Scientist: How does a binder cover a helical surface where nonpolar patches lie among glutamates and arginines? The target is a Burkholderia DUF1484 family protein, and the binder is a 91-residue minibinder.

Target: MNILIGAIREAHSETLRAIDRAGTILQSDPEFGVLLGRLQECHTALQEVENQAVRIKSRCDQDTEH

Starting binder: MSIDDEKDKKILKINKKAFDEMKELKKKVKDKKLAELAEDLINIFEGLILAFEIVKSDDDEEYKEDNKFLLKQLNIAKNAIIEAFILIISR

Colleague: All structures and outcomes here are computed, not measured. Mutated residues are the binder's, and the residues they touch are the target's. Each trial is compared with the parent sequence, which is replaced only when a variant ranks higher.

Scientist: What about Ile44 to Asn, Tyr63 to Ile and Arg91 to Ile? In helix 2, Ile44 touches Glu14 and Thr15. In the loops, Tyr63 covers Ile56, Arg59 and Cys60, while Arg91 pairs with Asp29 and Glu31.

Colleague: Predicted affinity falls sharply. Asn44 hydrogen-bonds to Thr15 and the Ala11 backbone, Ile63 only grazes the target, and Ile91 meets Leu26. The new hydrogen bonds may not repay the lost nonpolar packing.

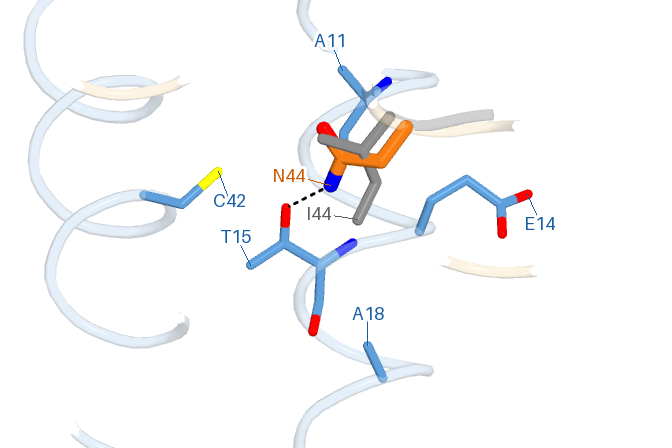
Ile44 to Asn near Ala11, Glu14 and Thr15, with the old side chain gray, the new orange and target residues blue. In every panel, a dashed line is a polar contact in that particular model; the description keeps to bonds found in a majority of the models.

Scientist: And Asp40 to Gln, Leu48 to Met and Leu74 to Phe? Asp40 forms a salt bridge with Arg21, Leu48 touches Leu46, and Leu74, in helix 3, touches Val49.

Colleague: That ranks far lower. Gln40 hydrogen-bonds to Arg21, Met48 keeps Leu46, and Phe74 adds Ile8 and Leu46. Binder Ala51 loses Ile8, so the ring may crowd the interface.

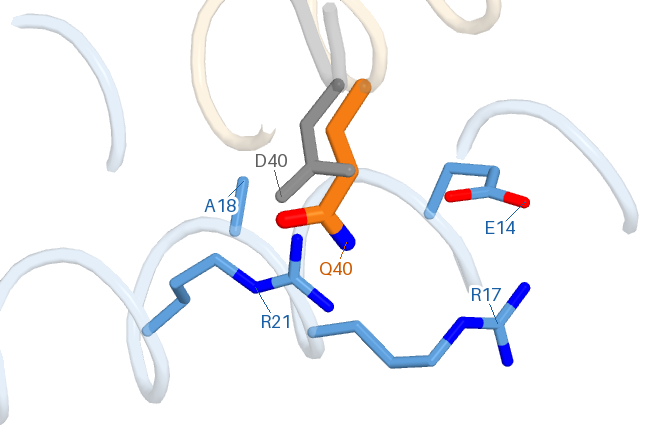
Asp40 to Gln beside target Ala18 and Arg21.

Scientist: In helix 3, Gln73 lies against Glu48 and Val49, and Ala77 against Cys42 and Leu46. What do Gln73 to Ile and Ala77 to Tyr do?

Colleague: They are predicted to be very harmful. Ile73 keeps only Val49, while Tyr77 gains Glu41 and Ala45 but loses Leu46. Tyrosine probably needs more room than this spot offers.

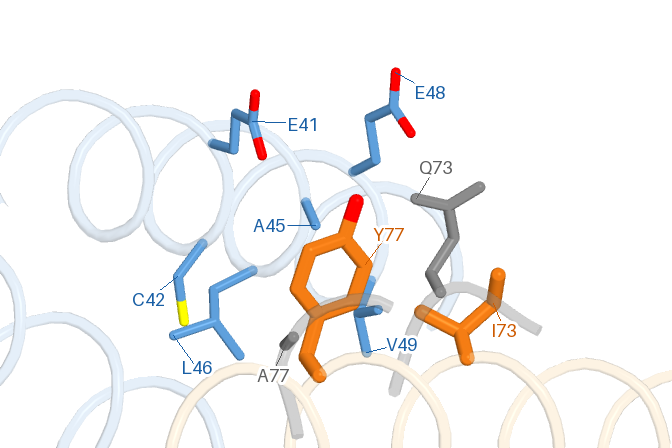
Ala77 to Tyr and Gln73 to Ile, with target Cys42, Ala45 and Val49.

Scientist: How about Ala51 to Leu, where alanine touches Ile8, together with Gln73 to Ser?

Colleague: The pair scores far below the parent sequence. Leu51 adds Ala7, but binder Ile54 loses Ile3, and Ser73 hardly reaches the target. Either crowding or lost coverage could be responsible.

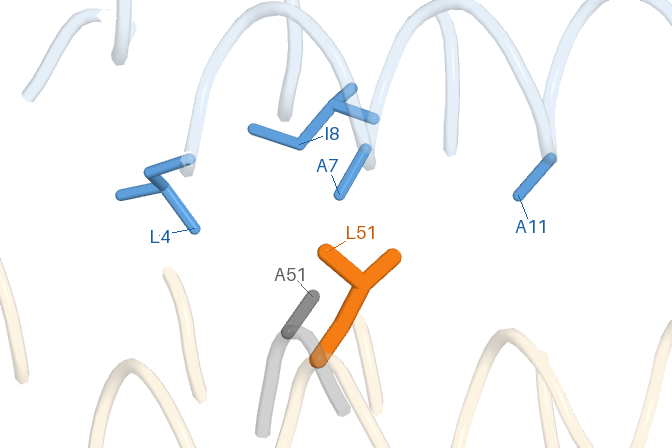
Ala51 to Leu near target Ala7 and Ile8.

Scientist: Leu70, in helix 3, touches Val49 and Gln52. What happens with Leu70 to Met plus Arg91 to Ile?

Colleague: Predicted affinity rises, and both mutations enter the parent sequence. Met70 additionally reaches Leu4, Ala53 and Ile56, while Ile91 trades salt bridges for Leu26. Flexible methionine plausibly fills space between target helices, though neither mutation is isolated.

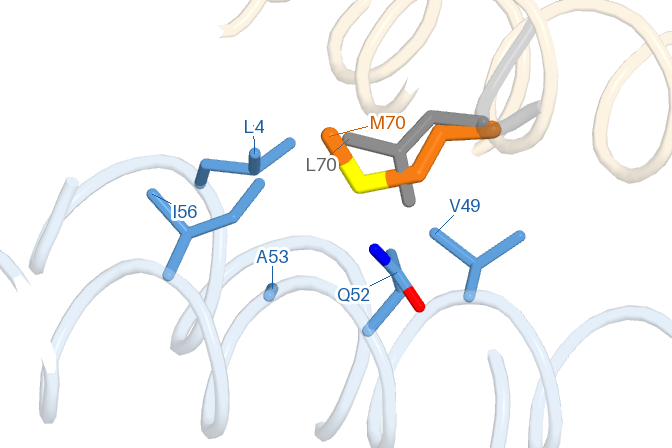
Leu70 to Met among target Leu4, Val49, Gln52, Ala53 and Ile56.

Scientist: Further along, Ile76 touches Ala45, and Ala80 touches Arg38 and Cys42. What of Ile76 to Leu with Ala80 to Arg?

Colleague: They are predicted to be harmless, but bring no gain and are not kept. Leu76 skims Ala45, and Arg80 forms a salt bridge with Glu41, perhaps offsetting the looser packing.

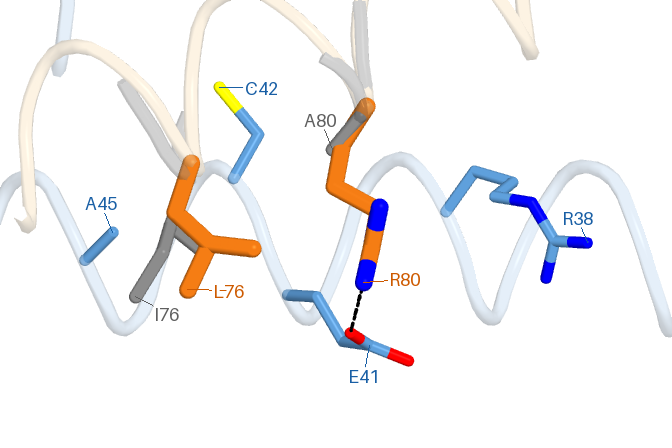
Ala80 to Arg and Ile76 to Leu, with target Arg38, Glu41 and Ala45.

Scientist: And Ile44 to Gln, Phe69 to Asn and Gln73 to Tyr? Phe69 rests on Glu48 and Gln52, a turn from binder Gln73.

Colleague: This variant is predicted to bind much more weakly. Gln44 hydrogen-bonds to Thr15 and the Glu14 backbone, Asn69 nearly loses contact, and Tyr73 covers Ala45, Glu48 and Val49. Replacing nonpolar groups with amides, which are costly to strip of water, may explain it.

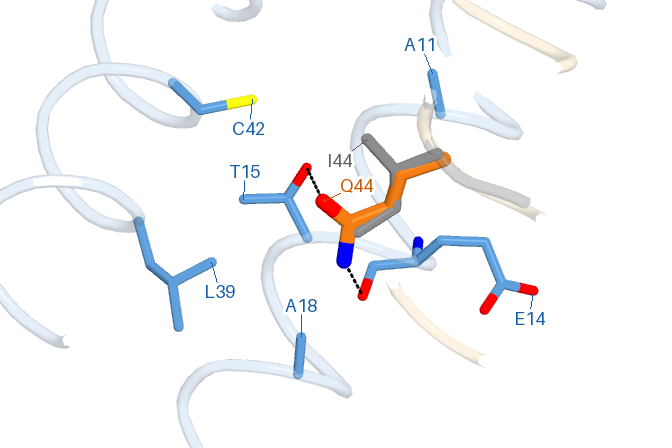
Ile44 to Gln beside target Glu14 and Thr15.

Scientist: What about Ala18 to Ile, Asp40 to Ser and Asp66 to Glu? Binder Ala18, in helix 1, has no stable target contact. Asp40 pairs with Arg21, and Asp66 engages Gln52, Ile56 and Arg59.

Colleague: The trial ranks higher, and all three carry forward. Ile18 remains off the interface, Ser40 hydrogen-bonds to Glu14, and Glu66 keeps the Arg59 salt bridge without the Gln52 hydrogen bond. These contacts don't readily explain the gain.

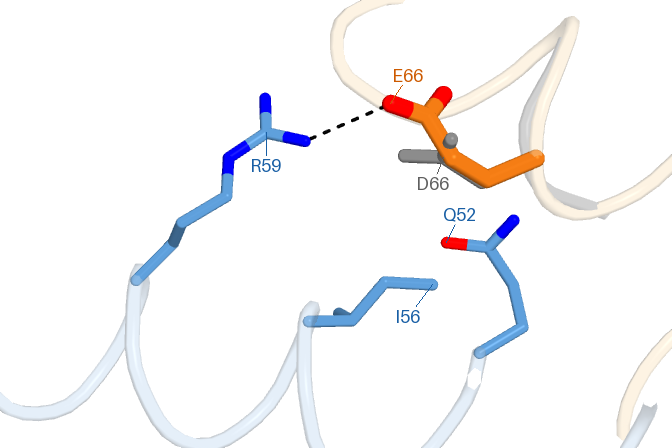
Asp66 to Glu near target Gln52, Ile56 and Arg59.

Scientist: Take Gly47 to Lys, Gln73 to Lys and Leu87 to Ile. Gly47 has no regular partner, Gln73 touches Ala45, Glu48 and Val49, and Leu87 touches Val34 and Leu35.

Colleague: This scores above the parent sequence and replaces it. Lys47 forms a salt bridge with Glu10, Lys73 forms one with Glu48, and Ile87 adds Glu31. Lysine likely suits both sites because its charged tip meets an acid while its carbon chain covers Ala11 or Val49, though individual contributions are unresolved.

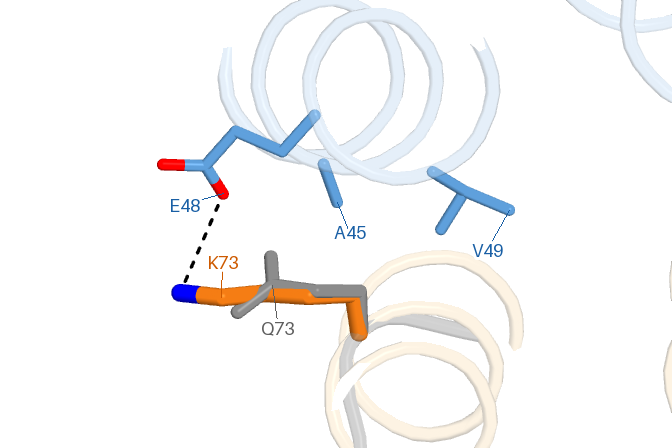
Gln73 to Lys beside target Ala45, Glu48 and Val49.

Scientist: With Ile44 on Glu14 and Thr15, and Tyr63 on Ile56 and Cys60, what do Ile44 to Arg and Tyr63 to Phe do?

Colleague: Predicted affinity falls steeply. Phe63 retains its neighbours, and Arg44 pairs with Glu10 and Glu14, but binder Lys47 loses its packing against Glu10 and Ala11. Arginine may compete with that lysine while leaving Thr15 uncovered.

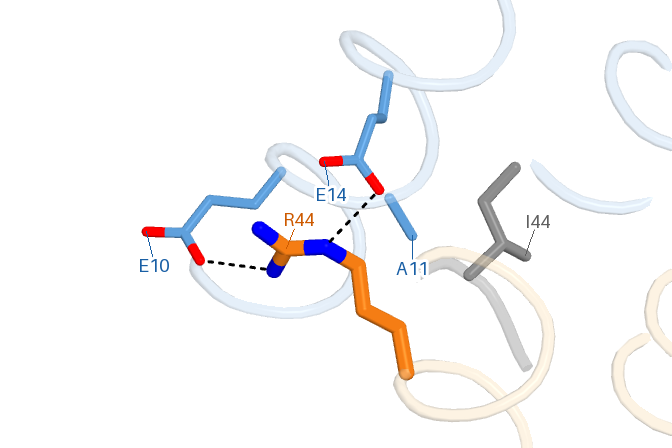
Ile44 to Arg near target Glu10, Ala11 and Glu14, with the old binder laid onto the new pose.

Scientist: And Met70 to Phe with Ile87 to Met? Met70 sits among Leu4, Val49, Gln52 and Ala53, and Ile87 against Glu31, Val34 and Leu35.

Colleague: They rank lower. Phe70 adds Ile56, but Met87 drops Glu31, and binder Leu74 loses Val49. The rigid ring may disturb nearby packing.

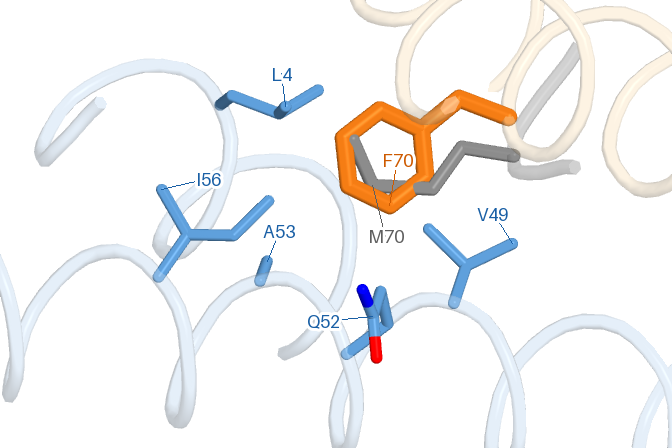
Met70 to Phe among target Leu4, Val49, Ala53 and Ile56.

Scientist: Along helix 2, Leu37 touches Ala18 and Ala22, Leu48 touches Leu46, and Ile54 touches Ile3 and Leu4. What about Leu37 to Lys, Leu48 to Val and Ile54 to Gln?

Colleague: Together they are predicted to be very harmful. Lys37 shifts to Ile25, Val48 scarcely reaches Leu46, and Gln54 sets a polar group against the same hydrophobic partners. Each plausibly erodes nonpolar packing.

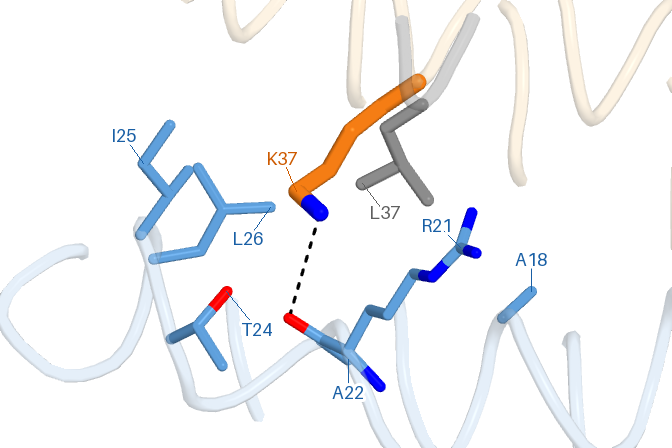
Leu37 to Lys near target Ala18, Ala22 and Ile25.

Scientist: What of Ala80 to Gly, Glu83 to Asn and Ala84 to Lys? Ala80 touches Arg38 and Cys42, Glu83 pairs with Arg38, and Ala84 faces Leu39.

Colleague: The variant scores far below the parent sequence. Its placement is too uncertain to read contacts from, so a lost salt bridge or a charge forced against Leu39 is only a guess.

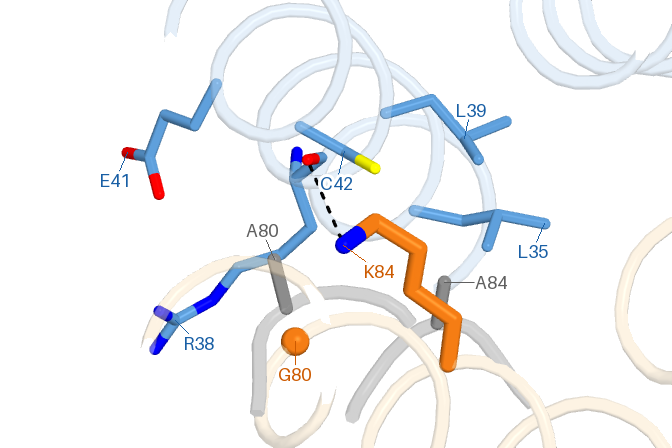
Ala84 to Lys and Ala80 to Gly, with target Arg38, Leu39 and Cys42.

Scientist: And Ser40 to Leu, Glu66 to Asp and Ile91 to Val? Ser40 hydrogen-bonds to Glu14, Glu66 now touches Gln52 and Ile56, and Ile91 touches Leu26 and Asp29.

Colleague: That design is predicted to bind more weakly. Leu40 meets Arg17, Ala18 and Arg21, Asp66 bonds with Gln52 and Arg59, and Val91 has no lasting contact. Losing the Glu14 hydrogen bond or the terminal packing may outweigh the additions.

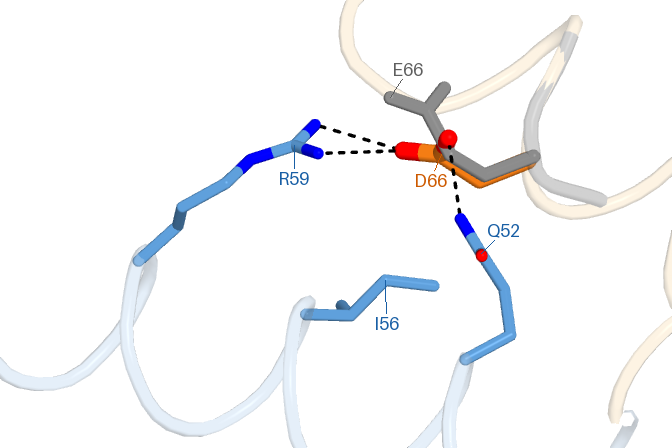
Glu66 to Asp near target Gln52, Ile56 and Arg59.

Scientist: Consider Tyr63 to Ser, Leu74 to Ile and Ala80 to Gly. Tyr63 covers Ile56 and Cys60, Leu74 meets Val49, and Ala80 meets Arg38 and Cys42.

Colleague: It ranks about level, so the parent sequence stays. Ser63 hydrogen-bonds to Arg59, Ile74 keeps Val49, and Gly80 just brushes Arg38. Glycine seems tolerable here, which points to Asn83 or Lys84 in its earlier trial.

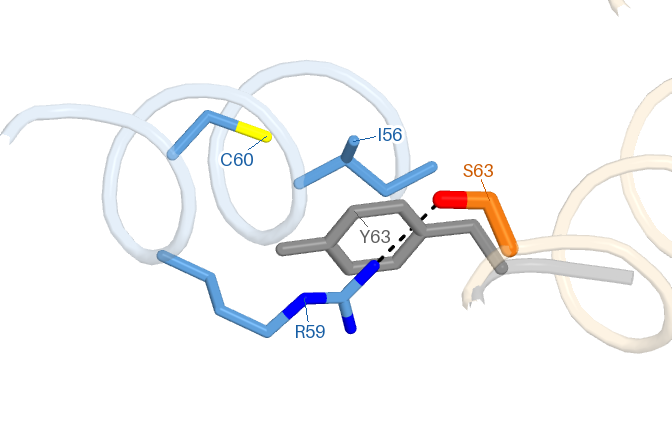
Tyr63 to Ser beside target Ile56, Arg59 and Cys60.

Scientist: How about Leu37 to Val, over target Ala18 and Ala22, with Met70 to Asp, between target Leu4 and Val49?

Colleague: Predicted affinity falls a long way. Val37 touches Arg21 and Ala22, Asp70 only grazes Gln52, and binder Tyr63 loses its partners. A short, charged side chain probably cannot replace methionine in that largely nonpolar hollow.

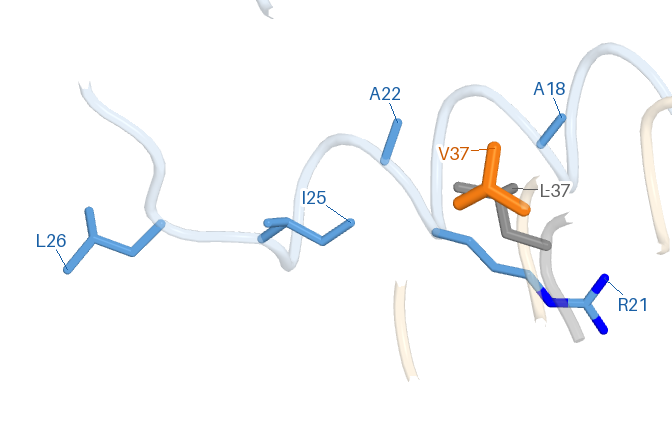
Leu37 to Val near target Ala18, Arg21 and Ala22.

Scientist: And Ile76 to Val, Ala77 to Val and Ala80 to Lys? Ile76 touches Ala45, and both alanines touch Cys42.

Colleague: The combination ranks far lower. Val76 loses contact, Val77 adds Ala45 and Leu46, and Lys80 pairs with Glu41. Binder Leu48 loses Leu46. Since arginine at 80 appears tolerable, branched bulk at 77 is the likelier cause.

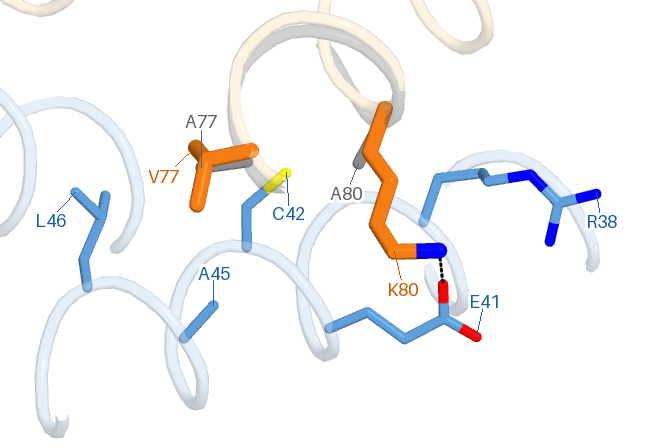
Ala80 to Lys and Ala77 to Val, with target Glu41, Cys42 and Leu46.

Scientist: Which design is best overall?

Colleague: The one carrying Ile18, Ser40, Lys47, Glu66, Met70, Lys73, Ile87 and Ile91, which scores far above the start.

Final binder: MSIDDEKDKKILKINKKIFDEMKELKKKVKDKKLAELAESLINIFEKLILAFEIVKSDDDEEYKEENKFMLKKLNIAKNAIIEAFIIIISI

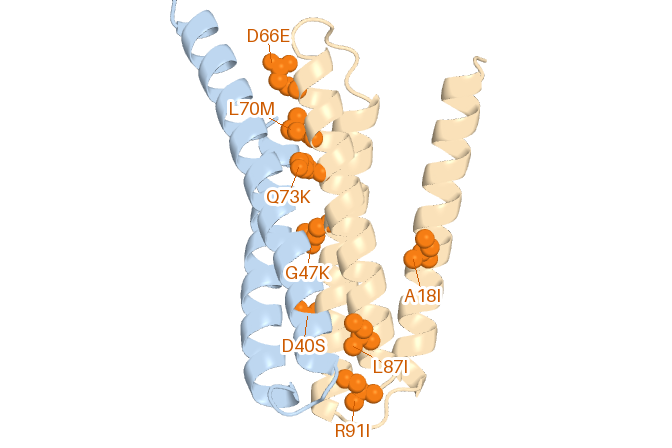
The final complex, with the target pale blue, the binder pale orange and side chains that differ from the start as orange spheres.

Scientist: So what does this target want from a binder?

Colleague: The predictions favor a nonpolar face across binder helices 2 and 3, although grouped mutations make each assignment tentative. That means aliphatic side chains at 37, 44, 48, 54 and 74, flexible methionine at 70, and isoleucines at 87 and 91. Alanine appears to suit 51, 77 and 84, where room seems limited.

Around that face, they favor lysines at 47 and 73 opposite target Glu10 and Glu48, serine at 40 near target Glu14, and keeping glutamate at 83 opposite target Arg38. Binder positions 63 and 80 look more permissive. The things to avoid are polar or charged replacements at 44, charges at 37 or 70, and extra bulk at 51, 74 or 77, even when the change adds contacts.